Nanobody variants against a YdhG-like domain-containing protein

Target sequence: MTTKTNPKHEGFSADERAAMKEHAQELKKAARRNPRTAKADAEADVLAKIAGMPEPDRALAERIHEIVKASAPELTSKLWYGMPAYVKDGKIVCFFQNADKFKARYATLGFNDIANLDDGTMWPTAFALTKLTPADEKRIGELVKRAVS

Starting nanobody, numbered sequentially rather than by an antibody scheme: EVQLVESGGGLVQPGGSLRLSCAASGFEIELSFMSWVRQAPGKGLEWIGRILDPLQIKYNPSLESLVTISRDNSKNTLYLQMNSLRAEDTATYYCARGRPFSLSPEDLDNMDVWGQGTTVTVSS

Modelled complex:
């Protein structure tokens, strides 16, 4: 039996490997939680991760977290590969990828397929964020409400 | 050494069911984006679906009613359950490890390790 690999493939990047290690710790931590406090503990982990982010990522992540809680209070939060993620029925609806994590020019607010954002034959599933205006915040709140509907 | 080995293929009657296995070594499937992909004779590769954790499974919509992806982390093994098989499901079935955080899980260029495949033939 043989496994085919591309001999020139470099494998996962250092940032990808770091994210995998973070996820391993997240799984271990979740497995040890008291079920009665698990949601509150998971949110505390999200808030701690956000507090450790450099600016402008920290300000963006804080504001996204507040908007999601206000707009879709049925969502819970947890870390997912070191990213704040917002969960309905065990499935991730949306997530915040800070710019620093993969050395990007911008942070990303991303929506997974279960997000109910269908609009005709084409719609956005991710947004680049560098700053949030009041109009942006209102739009994000509306998108989050729609995503969970 | 990173390896993926598929098994469980064979001849099956139309309407039948089959469970394929993909045994992984050299890495932990629990931490990886794992996919099933198939190739019918004379056709291109068709992505079937991926699993990241038990509740984060995405399927090719055209196949979602036929297949269920699962894994057993203690055996480091990925599974593909196929039901109500038809002649057009005849193909070689591959498992593959993908890069995390791809927004296009169906993009085969993001898969760095492939198994050799197991052949399923659906015939009377």
């Amino acid at each position: 039996m043989t496994t085919k690999t591309n001999p020139k493939h470099e494998g996962f990047s250092a940032d990808e490997r770091a994210a995998m290690k973070e996820h391993a710790q997240e799984l271990k931590k979740a497995a040890r939680r008291n079920p009665r406090t698990a949601k509150a503990d998971a949110e505390a982990d999200v808030l701690a991760k956000i507090a450790g982010m450099p600016e402008p990522d920290r300000a963006l992540a804080e504001r996204i977290h507040e908007i999601v809680k206000a707009s879709a209070p049925e969502l819970t939060s947890k870390l997912w590969y070191g990213m704040p993620a917002y969960v309905k029925d065990g499935k991730i609806v949306c997530f915040f990828q800070n710019a620093d994590k993969f050395k990007a020019r911008y942070a990303t607010l991303g929506f997974n397929d279960i997000a109910n954002l269908d609009d005709g034959t084409m719609w956005p599933t991710a947004f680049a964020l560098t700053k949030l205006t009041p109009a942006d915040e209102k739009r994000i709140g509306e998108l989050v409400k729609r995503a969970v509907s | 050494e990173v390896q993926l080995v598929e098994s469980g293929g064979g001849l099956v009657q139309p309407g039948g069911s089959l469970r394929l296995s993909c045994a992984a070594s050299g890495f932990e499937i629990e931490l990886s984006f794992m996919s099933w992909v198939r190739q019918a004779p004379g056709k291109g590769l068709e992505w079937i679906g991926r699993i990241l954790d038990p509740l984060q499974i995405k399927y090719n919509p055209s196949l979602e009613s036929l297949v269920t992806i699962s894994r057993d982390n203690s055996k480091n093994t990925l599974y593909l359950q196929m039901n109500s098989l038809r002649a057009e499901d005849t193909a070689t079935y591959y498992c593959a490890r993908g890069r995390p955080f791809s927004l296009s899980p169906e993009d085969l260029d993001n898969m760095d390790v492939w198994g050799q495949g197991t052949t399923v033939t659906v015939s009377s």

No experiment stands behind these structures or binding outcomes; all are computed predictions.

1. Assuming the p.Leu31Tyr variant in CDR1 were built, would it beat the starting design at binding the target? Probably not; it is predicted to fall short. The mutation exchanges an aliphatic side chain for a larger aromatic one with a hydroxyl. Neither design can be placed reliably on the target, so contacts cannot explain the loss. The start remains the current lead.

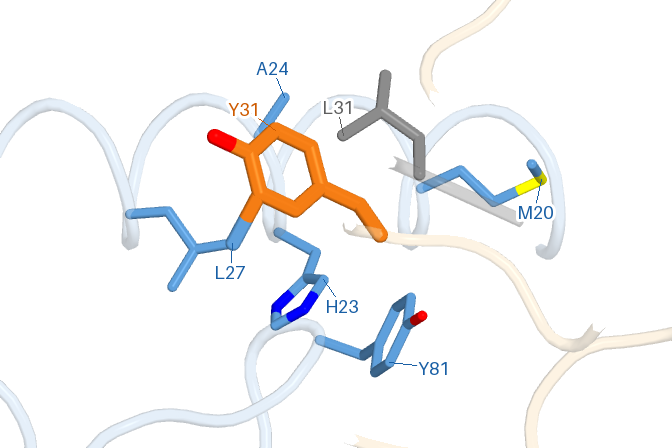
The p.Leu31Tyr site, with the old side chain in gray, the new one in orange, and target Met20, His23, Ala24, Leu27 and Tyr81 in blue. The close-ups each come from a single predicted structure, whose polar contacts are dashed; the description keeps to bonds found in a majority of the models.

2. What is your best estimate: does p.Arg97Leu in CDR3 strengthen, weaken or preserve binding? It weakens it, by this prediction. Leucine lacks arginine's positive charge and side-chain hydrogen-bond donors, which may matter, but the binding geometry is uncertain for both designs. Arg97 stays.

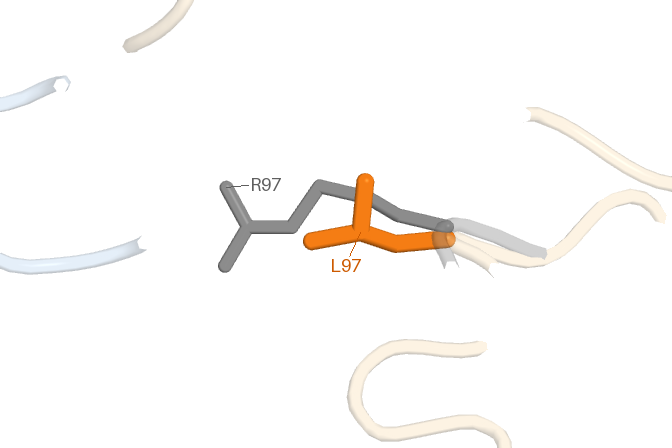
The p.Arg97Leu site, with the old binder laid onto the new pose and no target residue near enough to draw.

3. Can p.Pro100Asp in CDR3 be regarded as beneficial for engaging the target? No, it is computed to be detrimental. A rigid, nonpolar ring gives way to a short acid, adding both charge and backbone freedom. Without a trustworthy model of either complex, the cause stays open. The mutation is dropped.

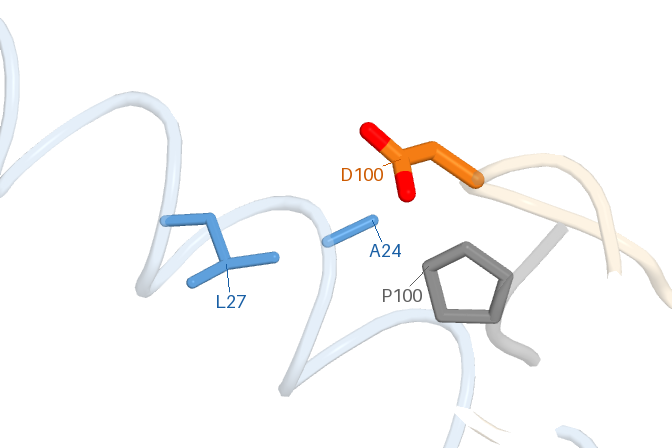
The p.Pro100Asp site with target Ala24 and Leu27, the old binder laid onto the new pose.

4. With p.Pro100Tyr at the same position, is binding tightened or loosened? Loosened, by the look of the prediction. Tyrosine is large and neutral, so added charge cannot account for both losses at this position. Again there are no dependable contacts to consult, and the current lead is unchanged.

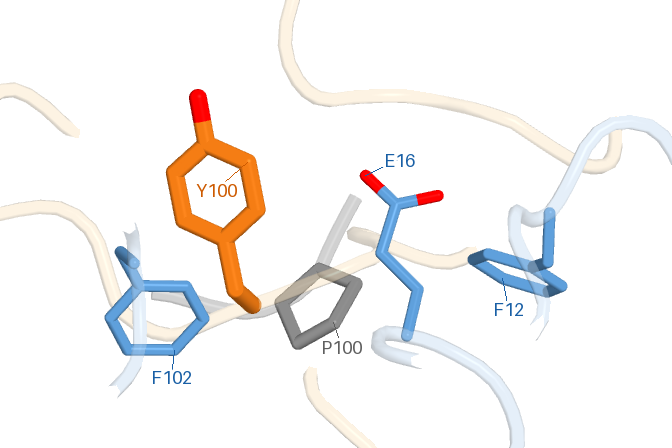
The p.Pro100Tyr site with target Phe12, Glu16 and Phe102.

5. Does p.Arg97Tyr in CDR3 make this binder stickier to the target? No, it is expected to be less sticky, and it is set aside. An aromatic ring, like leucine before it, fails to stand in for arginine. This hints that the charged, hydrogen-bonding tip is useful, though neither complex is modelled firmly enough to show how.

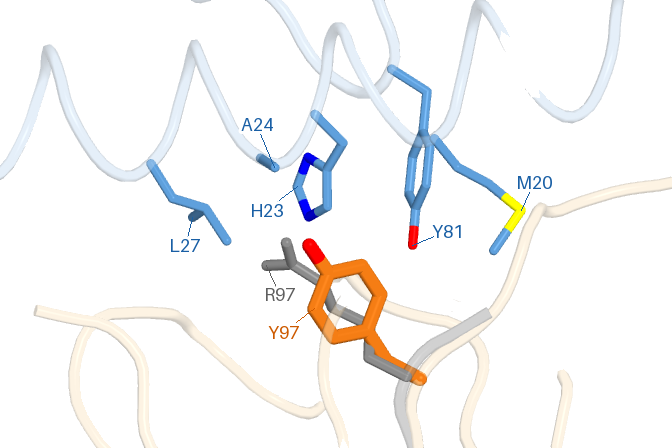
The p.Arg97Tyr site with target Met20, His23, Ala24, Leu27 and Tyr81, the old binder laid onto the new pose.

6. In your view, does p.Leu31Lys in CDR1 make the binder stick better? No, it makes predicted binding worse. Both lysine and tyrosine now trail leucine, which suggests a preference for a moderately sized nonpolar side chain. The binder's placement is still too uncertain to confirm this. Leu31 stays.

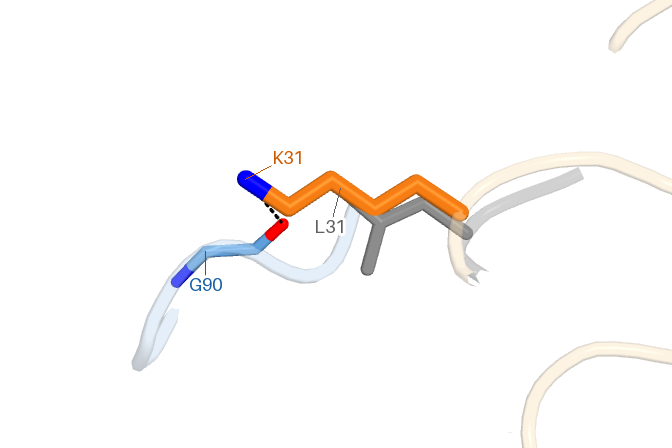
The p.Leu31Lys site with target Gly90, the old binder laid onto the new pose.

7. Assuming the p.Leu55Glu variant in CDR2 were built, would it beat the current lead? Most likely, yes, according to the prediction. The previously uncertain complex now takes a defined arrangement, in which binder Glu55 makes a backbone hydrogen bond to Lys91 on a target strand. An acid may suit the neighborhood of that lysine better than leucine does, although no salt bridge is modelled. This variant becomes the current lead.

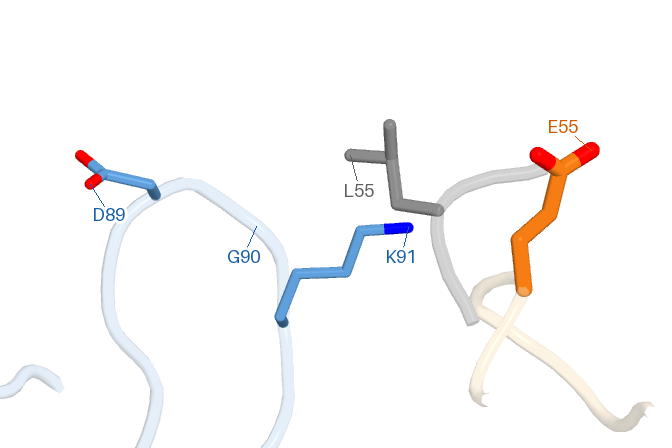
The p.Leu55Glu site with target Asp89, Gly90 and Lys91.

8. With Glu55 now in the binder, would you estimate that p.Arg97Tyr strengthens, weakens or preserves binding? It weakens it greatly, by this prediction. In the current lead, Arg97 rests against Phe12 in a target loop; with tyrosine, the binder no longer has a reliable placement. Arginine often pairs well with aromatic rings, and a stiffer, uncharged side chain apparently cannot take over that role. Arg97 is retained.

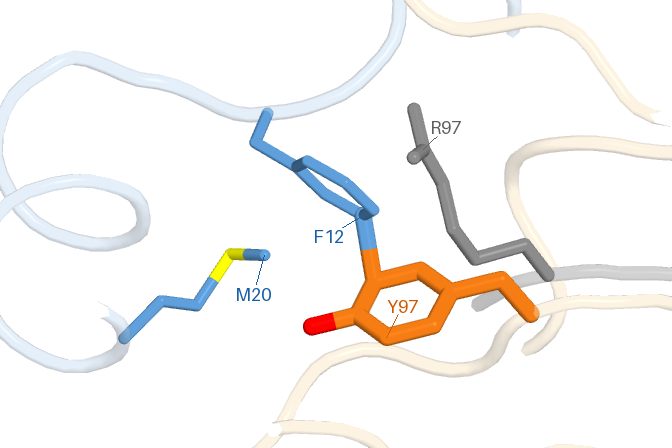
The p.Arg97Tyr site with target Phe12 and Met20.

9. Can p.Arg97His be regarded as beneficial for engaging the target? No, it is predicted to be highly detrimental, and it is discarded. The defined complex, with its contact to target Phe12, again gives way to an uncertain one. Histidine can form hydrogen bonds but is shorter and mostly neutral. Taken with leucine and tyrosine, it suggests that this position needs arginine's combination of reach and charge.

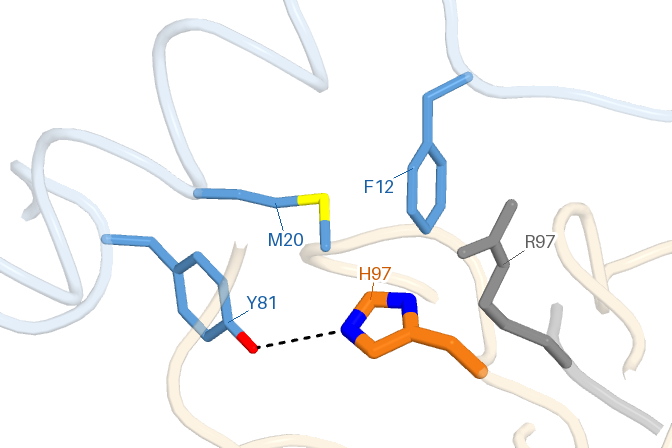
The p.Arg97His site with target Phe12, Met20 and Tyr81.

10. With p.Asp53Trp in CDR2, is binding tightened or loosened? Loosened a great deal, the prediction says. Binder Asp53 sits against His23 on a target helix, hydrogen-bonds to it, and makes a backbone hydrogen bond to target Trp80. The tryptophan variant cannot be positioned with confidence, plausibly because its bulky ring does not fit a site suited to a small polar group. Asp53 stays.

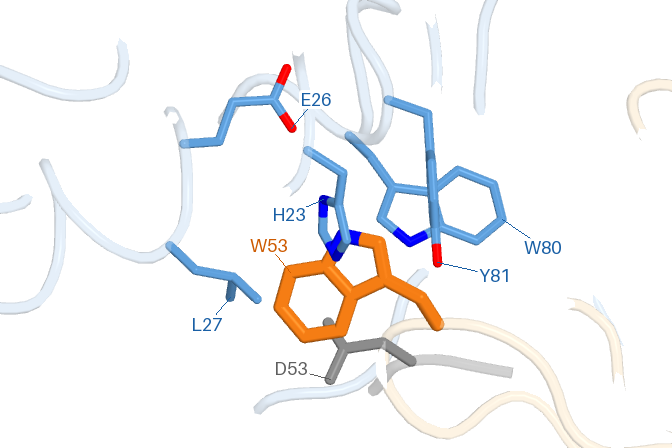
The p.Asp53Trp site with target His23, Glu26, Leu27, Trp80 and Tyr81, the variant laid onto the earlier design's pose.

11. Does p.Glu30Arg in CDR1 make this binder stickier? No, it is computed to be about equally sticky. Both side chains lean on Leu27 in a target helix. Leucine is nonpolar, so the contact probably uses the carbon stretch that glutamate and arginine share, and reversing the charge matters little. The current lead keeps Glu30.

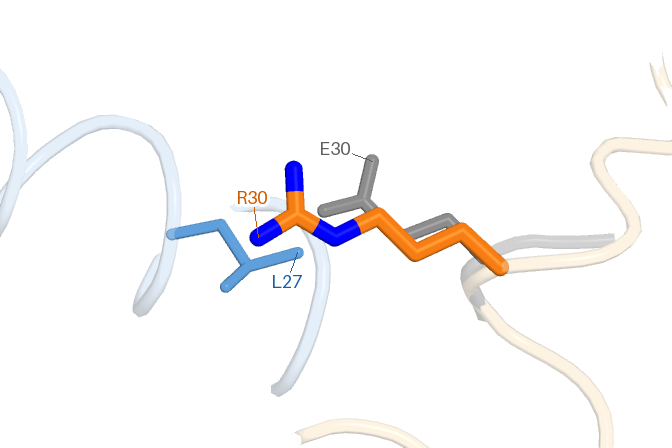
The p.Glu30Arg site with target Leu27.

12. Would you say that p.Asp112Asn in CDR3 makes the binder stick better? Yes, it improves predicted binding. Binder Asp112 lies against target His9 and Phe12, whereas asparagine contacts target Gly11 and hydrogen-bonds to its backbone. An amide can donate a hydrogen bond where a carboxylate cannot, which may suit this target loop. The gain comes even though binder Arg99 loses contact with target Phe12. The mutation is carried forward.

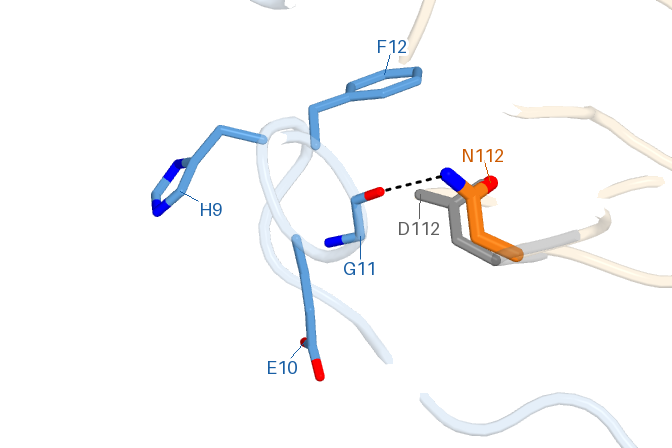
The p.Asp112Asn site with target His9, Glu10, Gly11 and Phe12.

13. Assuming the p.Phe101Tyr variant in CDR3 were built, would it outbind the current lead? Probably not; it is expected to fall short. Binder Phe101 nestles among target Ala19, Tyr81, Met83 and Phe102, and tyrosine keeps only Phe102. Binder Phe33, Pro100 and Leu103 gain contacts with target Trp80, Tyr81 and Phe95, respectively, but Glu55 loses its backbone bond to target Lys91. The added hydroxyl seems poorly suited to this largely nonpolar patch, and phenylalanine stays.

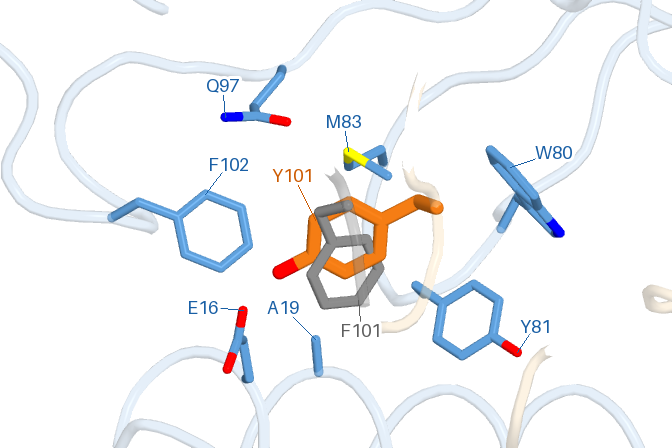
The p.Phe101Tyr site with target Glu16, Ala19, Trp80, Tyr81, Met83, Gln97 and Phe102.

14. At your best estimate, does p.Lys58Pro in CDR2 strengthen, weaken or preserve binding? It preserves it, by this prediction. Either residue touches Asp113 in a target loop, and in the variant binder Phe33 and Leu103 also reach target Trp80 and Phe95, respectively. Lysine's charge appears dispensable despite the neighboring acid, unless those added contacts offset its loss. The current lead keeps Lys58.

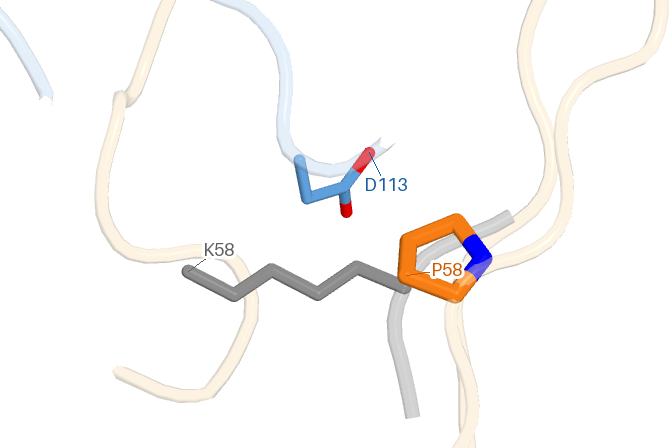
The p.Lys58Pro site with target Asp113.

15. Can p.Pro100Leu in CDR3 be regarded as beneficial for engaging the target? Yes, it is predicted to be beneficial. Proline touches target Phe12 and Glu16; leucine fits against target Glu16, Met20 and Tyr81 and adds a backbone hydrogen bond to Glu16. Binder Phe101 meanwhile trades target Ala19 for Trp80. Leucine supplies the backbone NH that proline lacks, but so do aspartate and tyrosine, which fare worse in the starting design. Its aliphatic shape therefore probably matters too, though the backgrounds differ. The mutation joins the current lead.

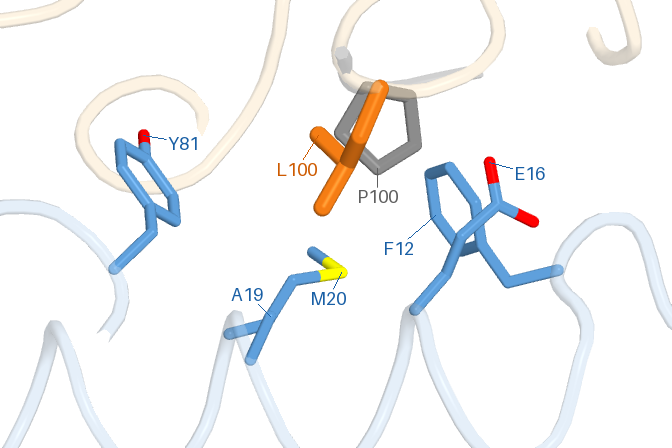
The p.Pro100Leu site with target Phe12, Glu16, Ala19, Met20 and Tyr81.

16. With p.Lys58Tyr in CDR2, is binding tightened or loosened? Loosened, as modelled. Tyrosine keeps the contact with target Asp113, and binder Phe33 gains one with target Trp80. However, binder Pro54 and Glu55 lose their backbone bonds to target Lys91, and binder Arg99 parts from target Glu16. Since proline is tolerated here, the likelier culprit is a bulky ring shifting the loop rather than the missing charge. The mutation is dropped.

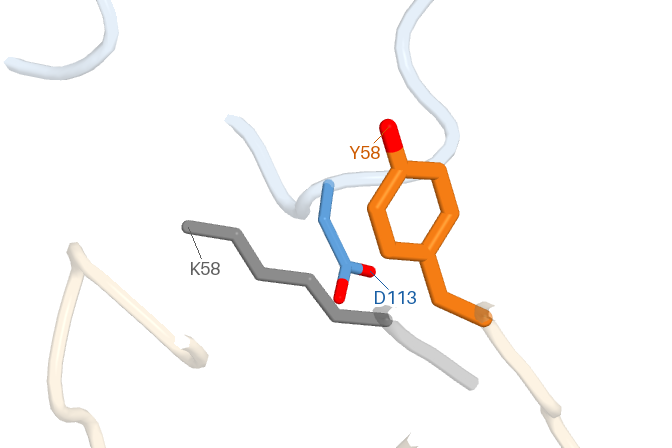
The p.Lys58Tyr site with target Asp113.

17. Does p.Leu52Asn in CDR2 make this binder stickier? Yes, it is predicted to be stickier. Leucine presses against Trp80 on a target strand, while asparagine only grazes it, so the direct contact does not explain the gain. Nearby, binder Gln56 gives up its contact with target Lys91 and forms a hydrogen bond to target Asn112. The smaller polar residue may let the loop settle more favorably. This variant becomes the current lead.

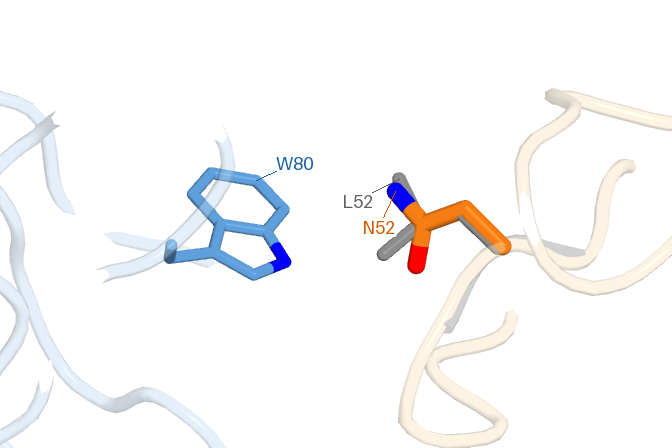
The p.Leu52Asn site with target Trp80.

18. In your view, does p.Asp53Thr in CDR2 make the binder stick better? No, it makes predicted binding far worse. Threonine keeps the contact and hydrogen bond with target His23 and the backbone bond to target Trp80, while binder Pro54 loses its backbone bond to target Lys91. That change hardly accounts for so large a drop. Threonine and tryptophan both remove a carboxylate, so its charge or shape may be what counts. Asp53 stays.

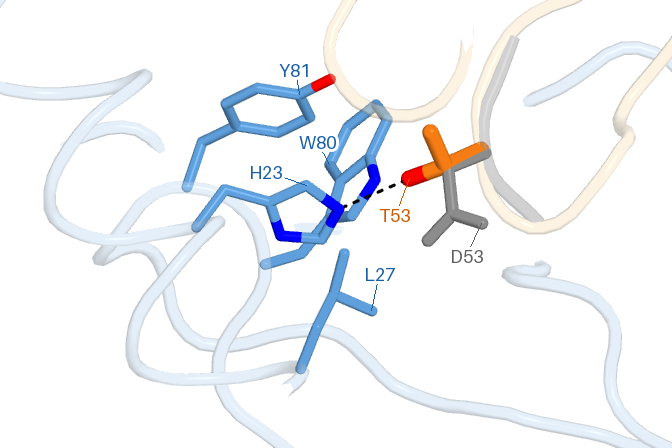
The p.Asp53Thr site with target His23, Leu27, Trp80 and Tyr81.

The best design overall is variant 17, which carries p.Leu52Asn, p.Leu55Glu, p.Pro100Leu and p.Asp112Asn. It is predicted to bind far better than the start, and its interface is modelled with confidence.

Its sequence: EVQLVESGGGLVQPGGSLRLSCAASGFEIELSFMSWVRQAPGKGLEWIGRINDPEQIKYNPSLESLVTISRDNSKNTLYLQMNSLRAEDTATYYCARGRLFSLSPEDLDNMNVWGQGTTVTVSS

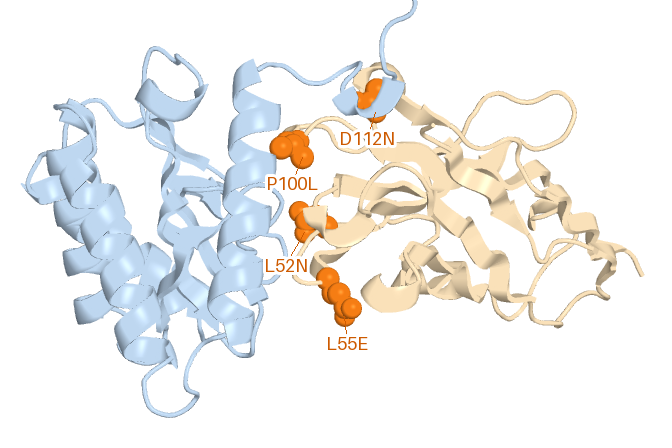
The whole final complex, with the target in pale blue, the binder in pale orange, and side chains that differ from the start as orange spheres.

In CDR3, the predictions favor hydrogen bonds to the target's backbone alongside nonpolar packing. Binder Arg97 bonds to the backbone of target Lys8 and Glu10 while resting on Phe12, and a neutral amide at binder position 112 bonds to the backbone of target Gly11. Position 100 does best with leucine, against target Glu16, Met20 and Tyr81, and position 101 with phenylalanine, against target Trp80, Tyr81, Met83 and Phe102. Binder Arg99 adds a salt bridge to target Glu16, though no variant tests its worth.

In CDR2, they favor aspartate at 53 facing target His23, a small polar residue at 52 and glutamate at 55, with binder residues 54 to 56 hydrogen-bonding along target Lys91 and Ile92. In CDR1, they favor leucine at 31, against target His23 and Ala24. Binder positions 30 and 58 are more forgiving, accepting arginine and proline, respectively.

Above all, the predictions argue against replacing binder Arg97 or Asp53. They also disfavor tyrosine at binder positions 31, 58, 100 and 101, lysine at 31 and aspartate at 100.